The target is an Ig-like domain-containing protein from an archaeon, and the binder is a 63-residue minibinder.

Target sequence: MAKGTWTCQIKSGGSWTADGTISRPNDSLPLPKVSTQNKVVLADGSFAFVTPSIKYRDEPLIFTWYFDDGTVKTKIEGYINSQNDVKLIDHNSREYVGRFTNISPTWLVGFSTDKYNIRASFEVMPLIA

Starting binder sequence: SEELIDEIEKIFNKPIKIIIKIQEKFLKKAKKNKKIRYKIKIIFNKLAMKLYNIKEKLLDKLD

Predicted structure:
């Protein structure tokens, strides 16, 4: 299929598990640089800053989908809400491992069914050692 | 072929982005006028969808 879908996997129990597909993004753009430190809330409600032994890249990817029917929107929202580690496998068999950290859906007026333009940010990991 | 898919996406995404930018400019000029803003949104959304559909048809033929 010339449209090509991207394969999604999530990390569950230390292993990558198939989690269906999403439509090929229509565009991808780099994000501004981001901090490599993470704030972690501990079980007692306190927090700590953690520098992972494997750093995230400081140029996250922005993916754009035009005219999504809600399928990509719902899937990415689920990954963000569950804080999944995600592996995306593109139509060229390239792998992107990381997390979706933000989604900006725009509902589009004028259609008989729901259509969204979607912008999502994806923090790639592991960072180069 | 894989690079052809990526190139076609780039060619069509550029005018789609331009349509969206123009739509935003007109929405700024319309300010709080709900009827005018609604018409601007519909016109430009449908125009962009026409380009998107042409691109998708072209990509389907490369299969």
């Amino acid at each position: 299929m010339a449209k090509g879908t991207w394969t999604c996997q999530i990390k569950s129990g230390g292993s990558w598990t198939a989690d269906g597909t999403i439509s090929r993004p229509n565009d991808s753009l780099p994000l501004p640089k981001v901090s490599t430190q993470n704030k972690v809330v501990l079980a007692d409600g306190s927090f700590a800053f953690v520098t992972p032994s494997i750093k995230y890249r400081d140029e996250p990817l922005i993916f754009t989908w035009y005219f999504d029917d809600g399928t990509v929107k719902t899937k990415i929202e689920g990954y963000i809400n569950s804080q999944n580690d995600v592996k995306l496998i593109d139509h060229n068999s390239r792998e992107y491992v990381g997390r979706f950290t933000n989604i900006s859906p725009t509902w589009l007026v004028g259609f008989s069914t729901d259509k969204y333009n979607i912008r999502a940010s994806f923090e790639v990991m592991p960072l180069i050692a | 072929s894989e690079e052809l898919i990526d190139e076609i996406e780039k060619i069509f995404n550029k005018p789609i982005k331009i349509i969206i930018k123009i739509q935003e400019k007109f929405l700024k000029k319309a300010k709080k006028n709900k009827k005018i803003r609604y018409k601007i949104k519909i016109i430009f959304n449908k125009l962009a969808m026409k380009l998107y559909n042409i691109k998708e048809k072209l990509l389907d033929k490369l299969d």

Every structure, contact and ranking described here was computed; none was measured in an assay, and whether any of these designs binds in reality is unknown.

The first mutant changed A to V at position 48, on the second helix. Against the current lead, here the starting design, this mutation was predicted to leave the binder a poorer binder. The alanine had rested against the target's F67, and the valine still did. Contact was therefore not lost, and the binder's M49 even gained a contact with the target's K115, while its I5 let go of the target's R24. A likely reason is size: valine's bulkier side chain may have crowded the place where the helix meets F67. The starting design remained the lead.

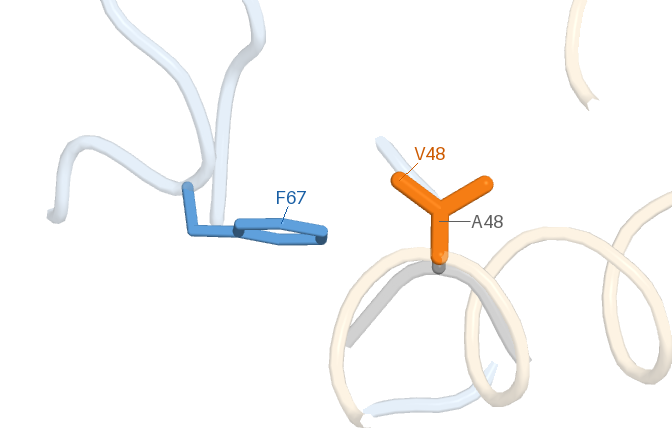
A to V at position 48 beside the target's F67, with the old side chain in gray, the new one in orange and the target in blue. Each close-up shows one of several predicted models, with close polar atoms joined by dashes; the description keeps to bonds found in a majority of the models.

The next mutant carried two mutations on the second helix, Y to W at position 52 and K to A at position 55. Relative to the current lead, the pair was modelled as making the binder a far poorer binder of the target. Y52 had packed against the target's Y66 and F67; W52 kept F67 but exchanged Y66 for K3. K55 had only grazed the target's N26, and A55 made no steady contact. The larger tryptophan probably did not fit the space tyrosine had filled, but the two changes were made together, so the loss cannot be assigned to either. Neither was kept.

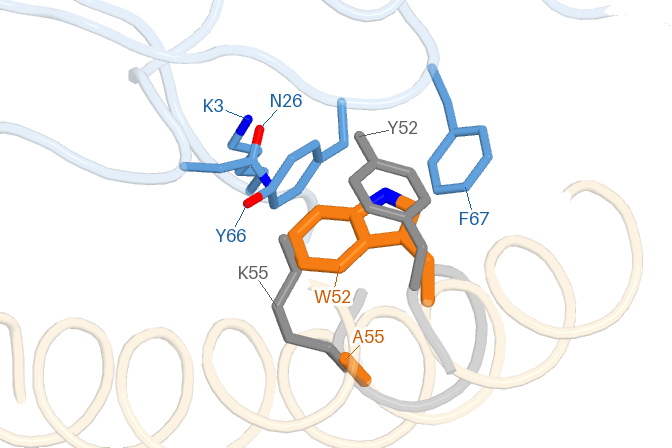
Y to W at position 52 and K to A at position 55, near the target's K3, N26, Y66 and F67.

Another double mutant combined I to V at position 16, on the first helix, with K to R at position 46, on the second. There was reason to expect, from the predictions, that this pair made binding to the target weaker. I16 had packed on the target's Y66, and the shorter V16 still reached it. K46 had lain loosely near the target's G110 and F111, whereas R46 formed a hydrogen bond to the backbone of G110. A new hydrogen bond alongside a poorer ranking suggests that the smaller side chain facing Y66 was the costly part, though this mutant alone could not show it. The lead was unchanged.

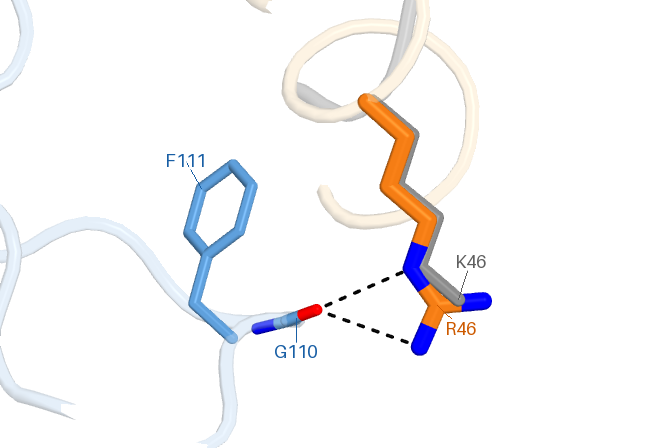
K to R at position 46, near the target's G110 and F111.

At position 2, near the start of the first helix, E was changed to H. Predicted binding strength for this mutant seemed level with the current lead. E2 had packed against the target's N92, and H2 made only slight contact there. Losing that much contact without a penalty suggests that the glutamate had been contributing little. The mutation was not carried forward.

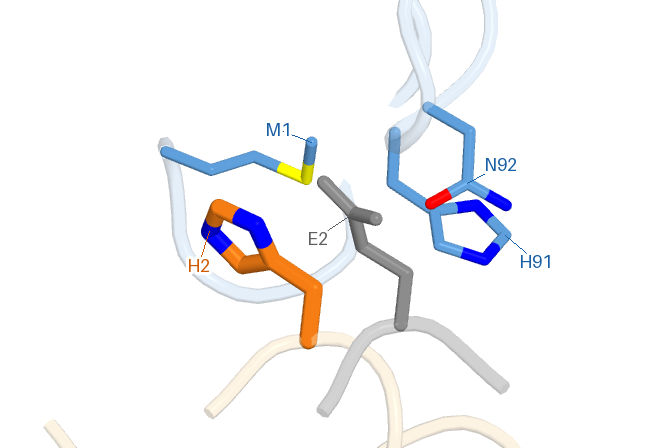
E to H at position 2, near the target's M1, H91 and N92.

N to D at position 13, on the first helix, came next. Against the current lead, this mutation was predicted to leave the binder a poorer binder. N13 had made a hydrogen bond to the backbone of the target's N26. D13 gave that up for a hydrogen bond to the target's Y66, and its negative charge now lay close to that of the target's D27. Repulsion between the two acids is a plausible reason for the loss, since the side chains are nearly the same size and differ mainly in charge. Asparagine stayed in the lead.

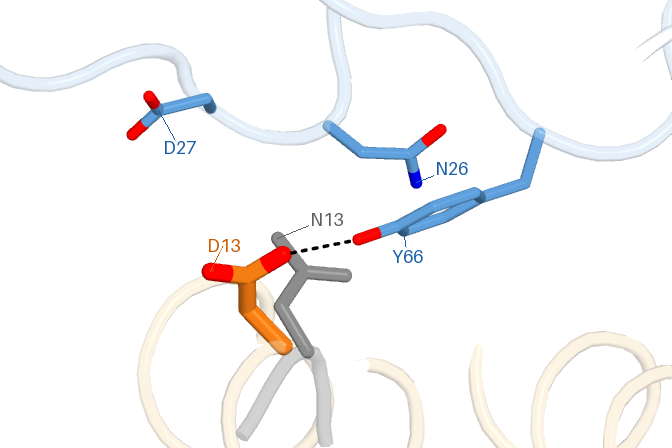
N to D at position 13, near the target's N26, D27 and Y66.

The following mutant changed D to N at position 63, the binder's last residue, in a loop. Relative to the current lead, it was modelled as an equivalent binder of the target. D63 had packed on the target's M1 and A2, with a hydrogen bond to the backbone of A2; N63 packed on K3 instead. One set of contacts replaced another with no predicted gain or loss, as might be expected at a chain end with some freedom to move. The aspartate was retained.

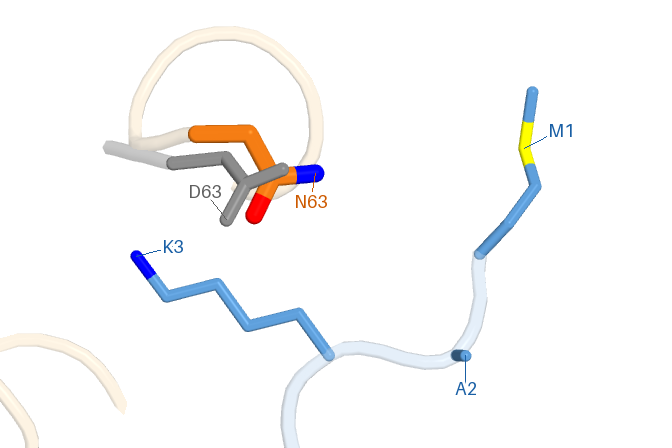
D to N at position 63, near the target's M1, A2 and K3.

Position 2 was then changed again, this time from E to T. There was reason to expect, from the predictions, that this mutation made binding to the target stronger. E2 had only packed on the target's N92. T2 formed a hydrogen bond to N92 and also packed against H91. Threonine is small, uncharged and able to hydrogen-bond, which may suit this polar patch better than a longer, charged side chain. This mutant became the current lead, and T2 was carried forward.

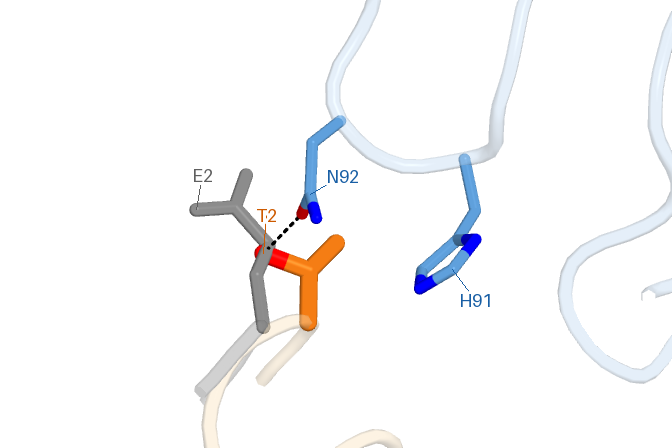
E to T at position 2, near the target's H91 and N92.

Two neighbors near the end of the second helix were replaced together: K to L at position 55 and E to L at position 56. Predicted binding strength for this mutant seemed lower than for the current lead. K55 and E56 had both touched the target only lightly, at N26 and, for E56, also at K3. L55 made no steady contact, while L56 packed on K3. On the first helix, T2 and D6 lost their packing on the target's H91. Greasy side chains probably gained little beside the charged K3 and polar N26, but the pair was not separated. The lead stood.

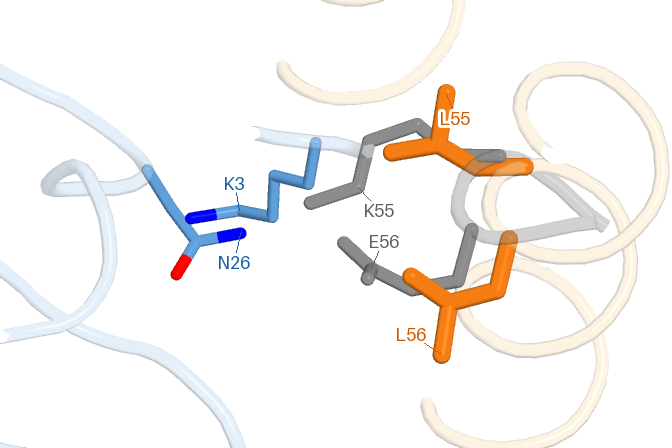
K to L at position 55 and E to L at position 56, near the target's K3 and N26.

K to L at position 61, close to the end of the second helix, followed. Against the current lead, this mutation was predicted to leave the binder essentially unchanged. Neither the lysine nor the leucine made steady contact with the target, which fits the flat result. K61 was kept.

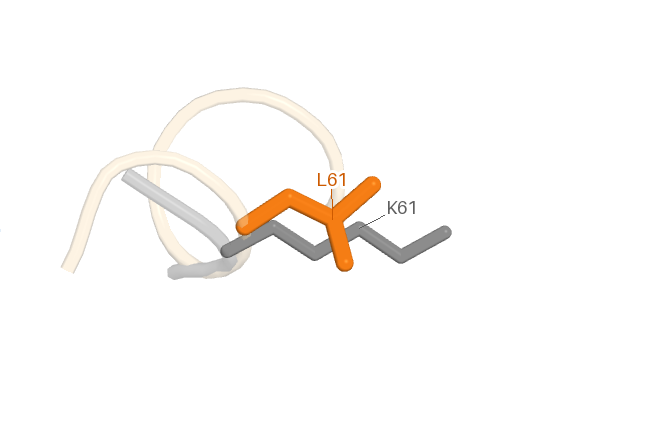
K to L at position 61, with no target residue close enough to be drawn.

The next mutant took Y to F at position 52, on the second helix. Relative to the current lead, it was modelled as an equivalent binder of the target. Both side chains packed on the target's Y66 and F67. The two differ only by tyrosine's hydroxyl group, so that group appears to matter little here, and the aromatic ring seems to do the work. Tyrosine remained in the lead.

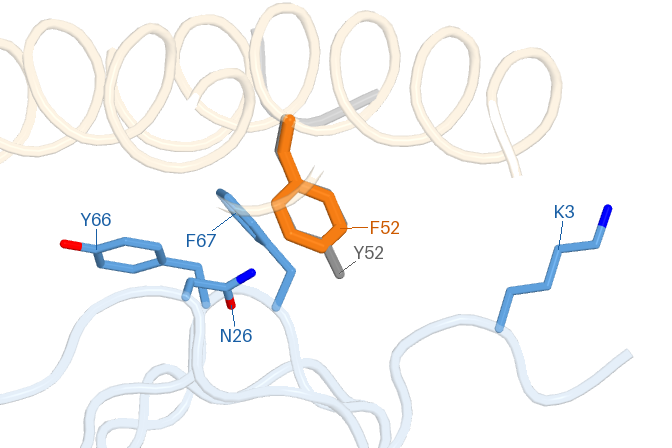
Y to F at position 52, near the target's K3, N26, Y66 and F67.

At position 60, near the end of the second helix, D was replaced by I. There was reason to expect, from the predictions, that this mutation made binding to the target neither stronger nor weaker. D60 had lightly touched the target's M1 and K3, and I60 held no steady contact. The aspartate's slight contact was evidently worth little in the model. It was nevertheless retained.

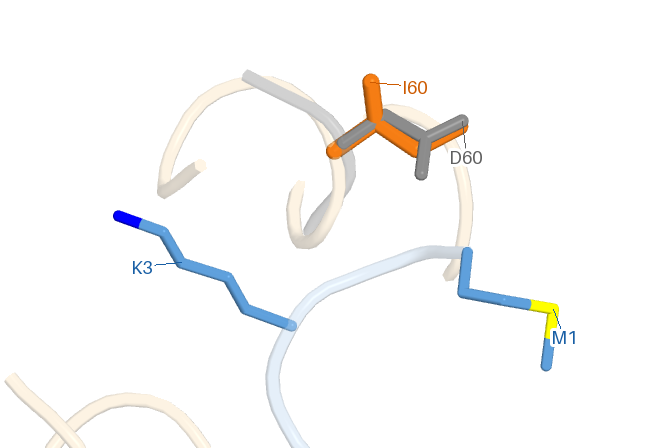
D to I at position 60, near the target's M1 and K3.

I to P at position 16, in the middle of the first helix, was tried next. Predicted binding strength for this mutant seemed far lower than for the current lead. I16 had packed on the target's Y66; P16 made no steady contact. Elsewhere, the binder's E9 lost its hydrogen bond to the target's N26, and A48 lost its packing on F67. Proline disrupts helices, so the damage probably spread beyond one side chain. Isoleucine stayed.

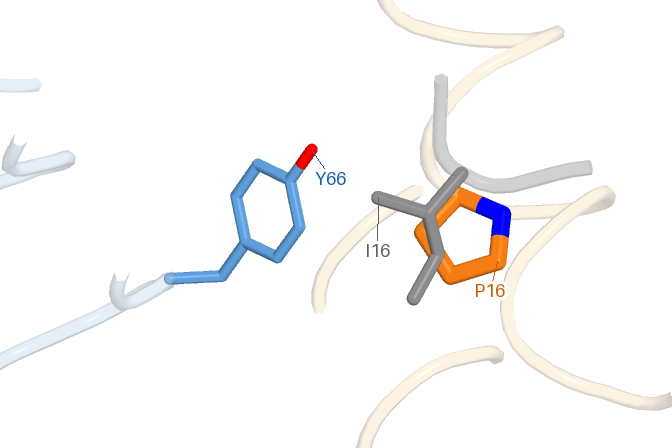
I to P at position 16, near the target's Y66.

K to R at position 46 now returned on its own. Against the current lead, this mutation was predicted to leave the binder essentially unchanged. As before, R46 gained a hydrogen bond to the backbone of the target's G110, where K46 had made only light contact. That bond brought no predicted benefit, perhaps because lysine already served well enough. The result also strengthens the suspicion that valine at position 16 had caused the earlier double mutant's loss. K46 was kept.

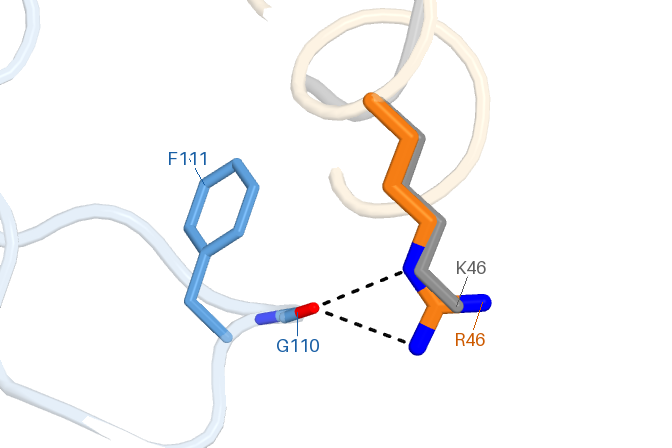
K to R at position 46, tested alone, near the target's G110 and F111.

The terminal residue was revisited with D to E at position 63. Relative to the current lead, this mutant was modelled as an equivalent binder of the target. D63 now packed on the target's M1, and E63 packed on both M1 and K3. The longer acid kept the negative charge and reached a little further, without any predicted advantage. D63 remained.

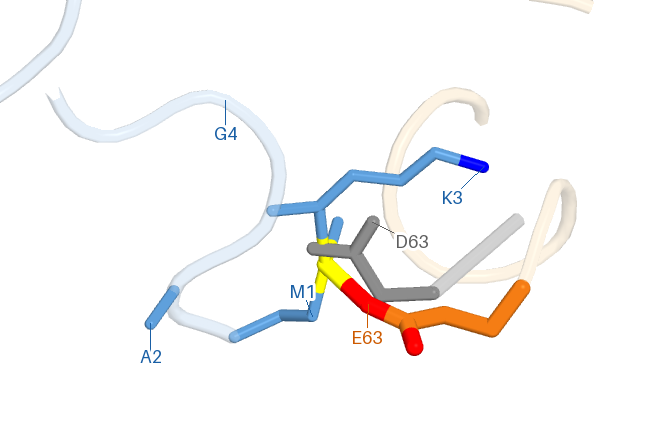
D to E at position 63, near the target's M1, A2, K3 and G4.

Position 48 was changed once more, from A to G. There was reason to expect, from the predictions, that this mutation made binding to the target stronger. A48 had packed on the target's F67, and G48 scarcely met it. Less contact with a better ranking, after valine had fared worse, points to tight quarters that favor the smallest residue. D63 also gained a salt bridge with the target's K3. This mutant became the current lead, carrying T2 and G48.

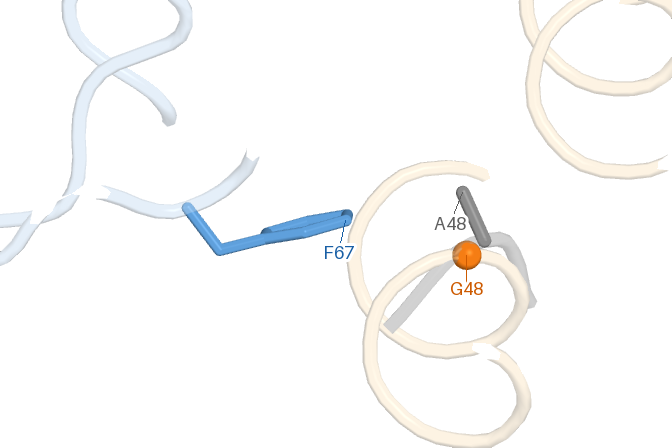
A to G at position 48, near the target's F67.

A double mutant then changed T back to E at position 2 and K to Y at position 55. Predicted binding strength seemed far lower than for the current lead. T2's packing on the target's H91 and hydrogen bond to N92 shrank to slight contacts. K55 had sat near the like-charged R24, and Y55 only brushed N26. D6 and E9 also lost hydrogen bonds to N92 and N26. The loss at position 2 agrees with threonine's earlier advantage, but the share due to Y55 is unknown. The lead was unchanged.

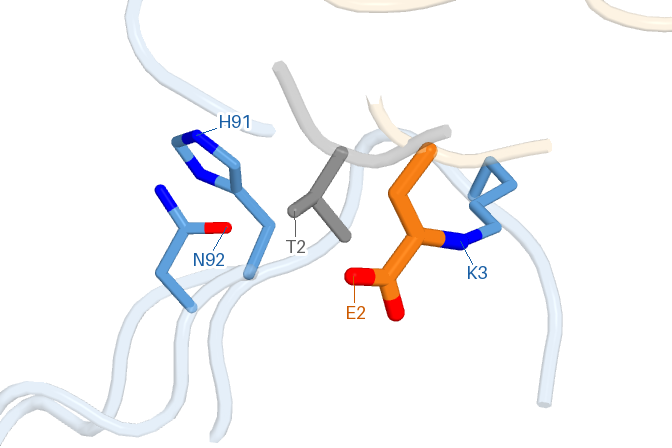
T to E at position 2, near the target's K3, H91 and N92.

On the first helix, E was changed to K at position 9. Against the current lead, this mutation was predicted to leave the binder a poorer binder. E9 had formed a salt bridge with the target's R24 and a hydrogen bond to N26. K9 still packed on R24 but made neither polar contact, and losing both without replacement is the likely reason. D6 took up a salt bridge with R24, apparently not enough to compensate. E9 stayed.

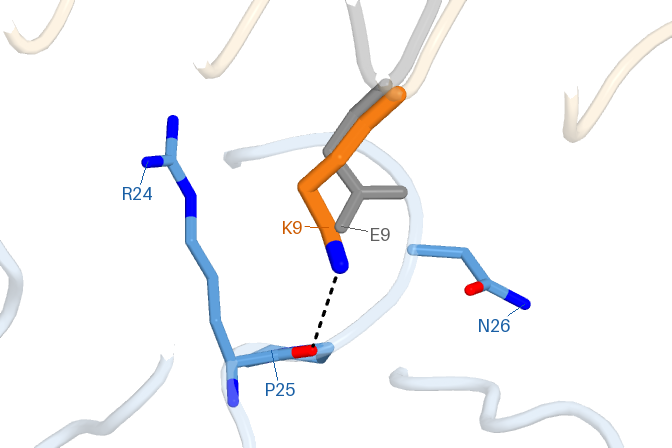
E to K at position 9, near the target's R24, P25 and N26.

The same position changed again, from E to R, together with M to Y at position 49 on the second helix. Relative to the current lead, the pair was modelled as making the binder a better binder of the target. R9 lay close to the like-charged R24 but formed hydrogen bonds to the backbone of R24 and P25, which K9 had not done. Y49 kept M49's packing on the target's F67 and F111 and added K115. T2 exchanged its contacts with H91 and N92 for a hydrogen bond to K3. Both mutations plausibly helped, but their shares were not separated. Both were carried forward in the new lead.

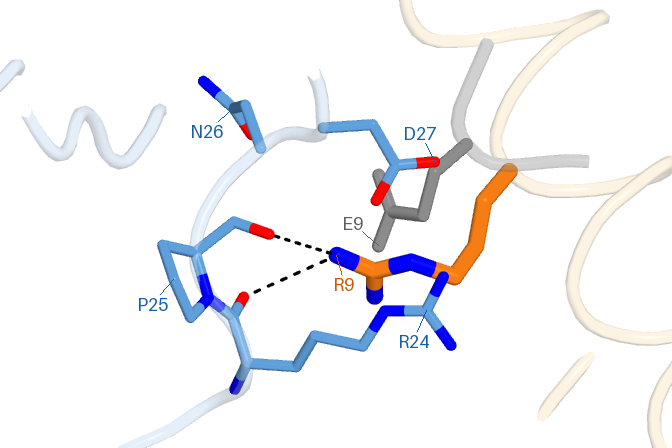
E to R at position 9, near the target's R24, P25, N26 and D27.

Another double mutant placed L for N at position 45 and W for Y at position 49, both on the second helix. There was reason to expect, from the predictions, that this pair made binding to the target far weaker. N45 had packed on the target's L108 and F111, with a hydrogen bond to the backbone of V109, and Y49 had packed on F67, F111 and K115. With both replaced, the model could no longer place the binder reliably, so the new contacts cannot be read. Leucine cannot form the side-chain hydrogen bond that asparagine had made, which may be part of the reason. The lead kept N45 and Y49.

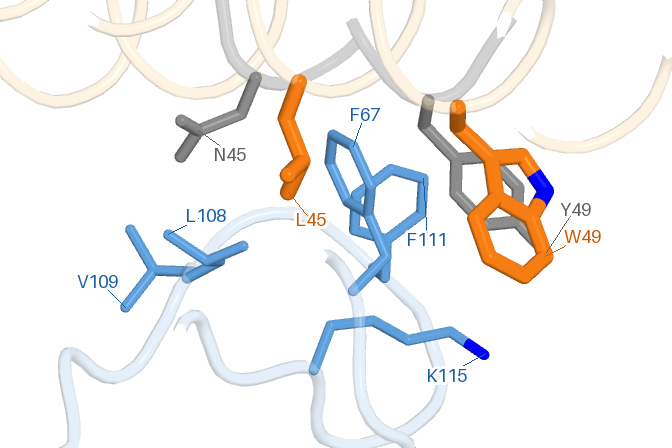
N to L at position 45 and Y to W at position 49, near the target's F67, L108, V109, F111 and K115.

The best design overall was therefore the mutant carrying T2, R9, G48 and Y49, predicted to bind far better than the starting design.

Final binder sequence: STELIDEIRKIFNKPIKIIIKIQEKFLKKAKKNKKIRYKIKIIFNKLGYKLYNIKEKLLDKLD

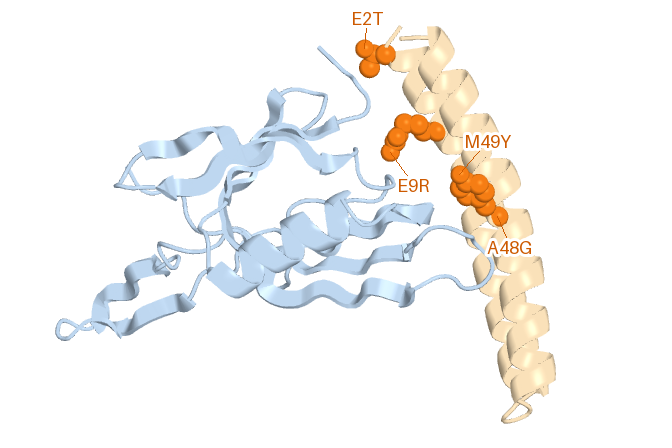
The whole final complex, with the target in pale blue, the binder in pale orange and the side chains that differ from the start as orange spheres.

The predictions favor a binder that lays two helices across this target. At the center, the target's Y66 and F67 want hydrophobic and aromatic partners: isoleucine at positions 16 and 20, and a tyrosine or phenylalanine ring at position 52. Proline at position 16 should be avoided, and valine there is suspect. Position 48, against F67, favors glycine and disfavors added bulk. Beside it, tyrosine at position 49 suits F67, F111 and K115, though its benefit was seen only together with R9.

Around the target's L108 to F111 loop, Y38 and I42 supply packing, while N45 adds a hydrogen bond to the backbone; replacing it with leucine is a risk, though tested only alongside another change. At the R24 to D27 loop, position 9 needs a side chain that makes polar contacts, as glutamate and arginine did and lysine did not. Position 13 favors neutral asparagine over an acid near D27. Position 2 favors small, polar threonine over glutamate. Positions 60, 61 and 63 tolerated the changes tried, so they offer little to gain, and adding leucines at 55 and 56 is not favored.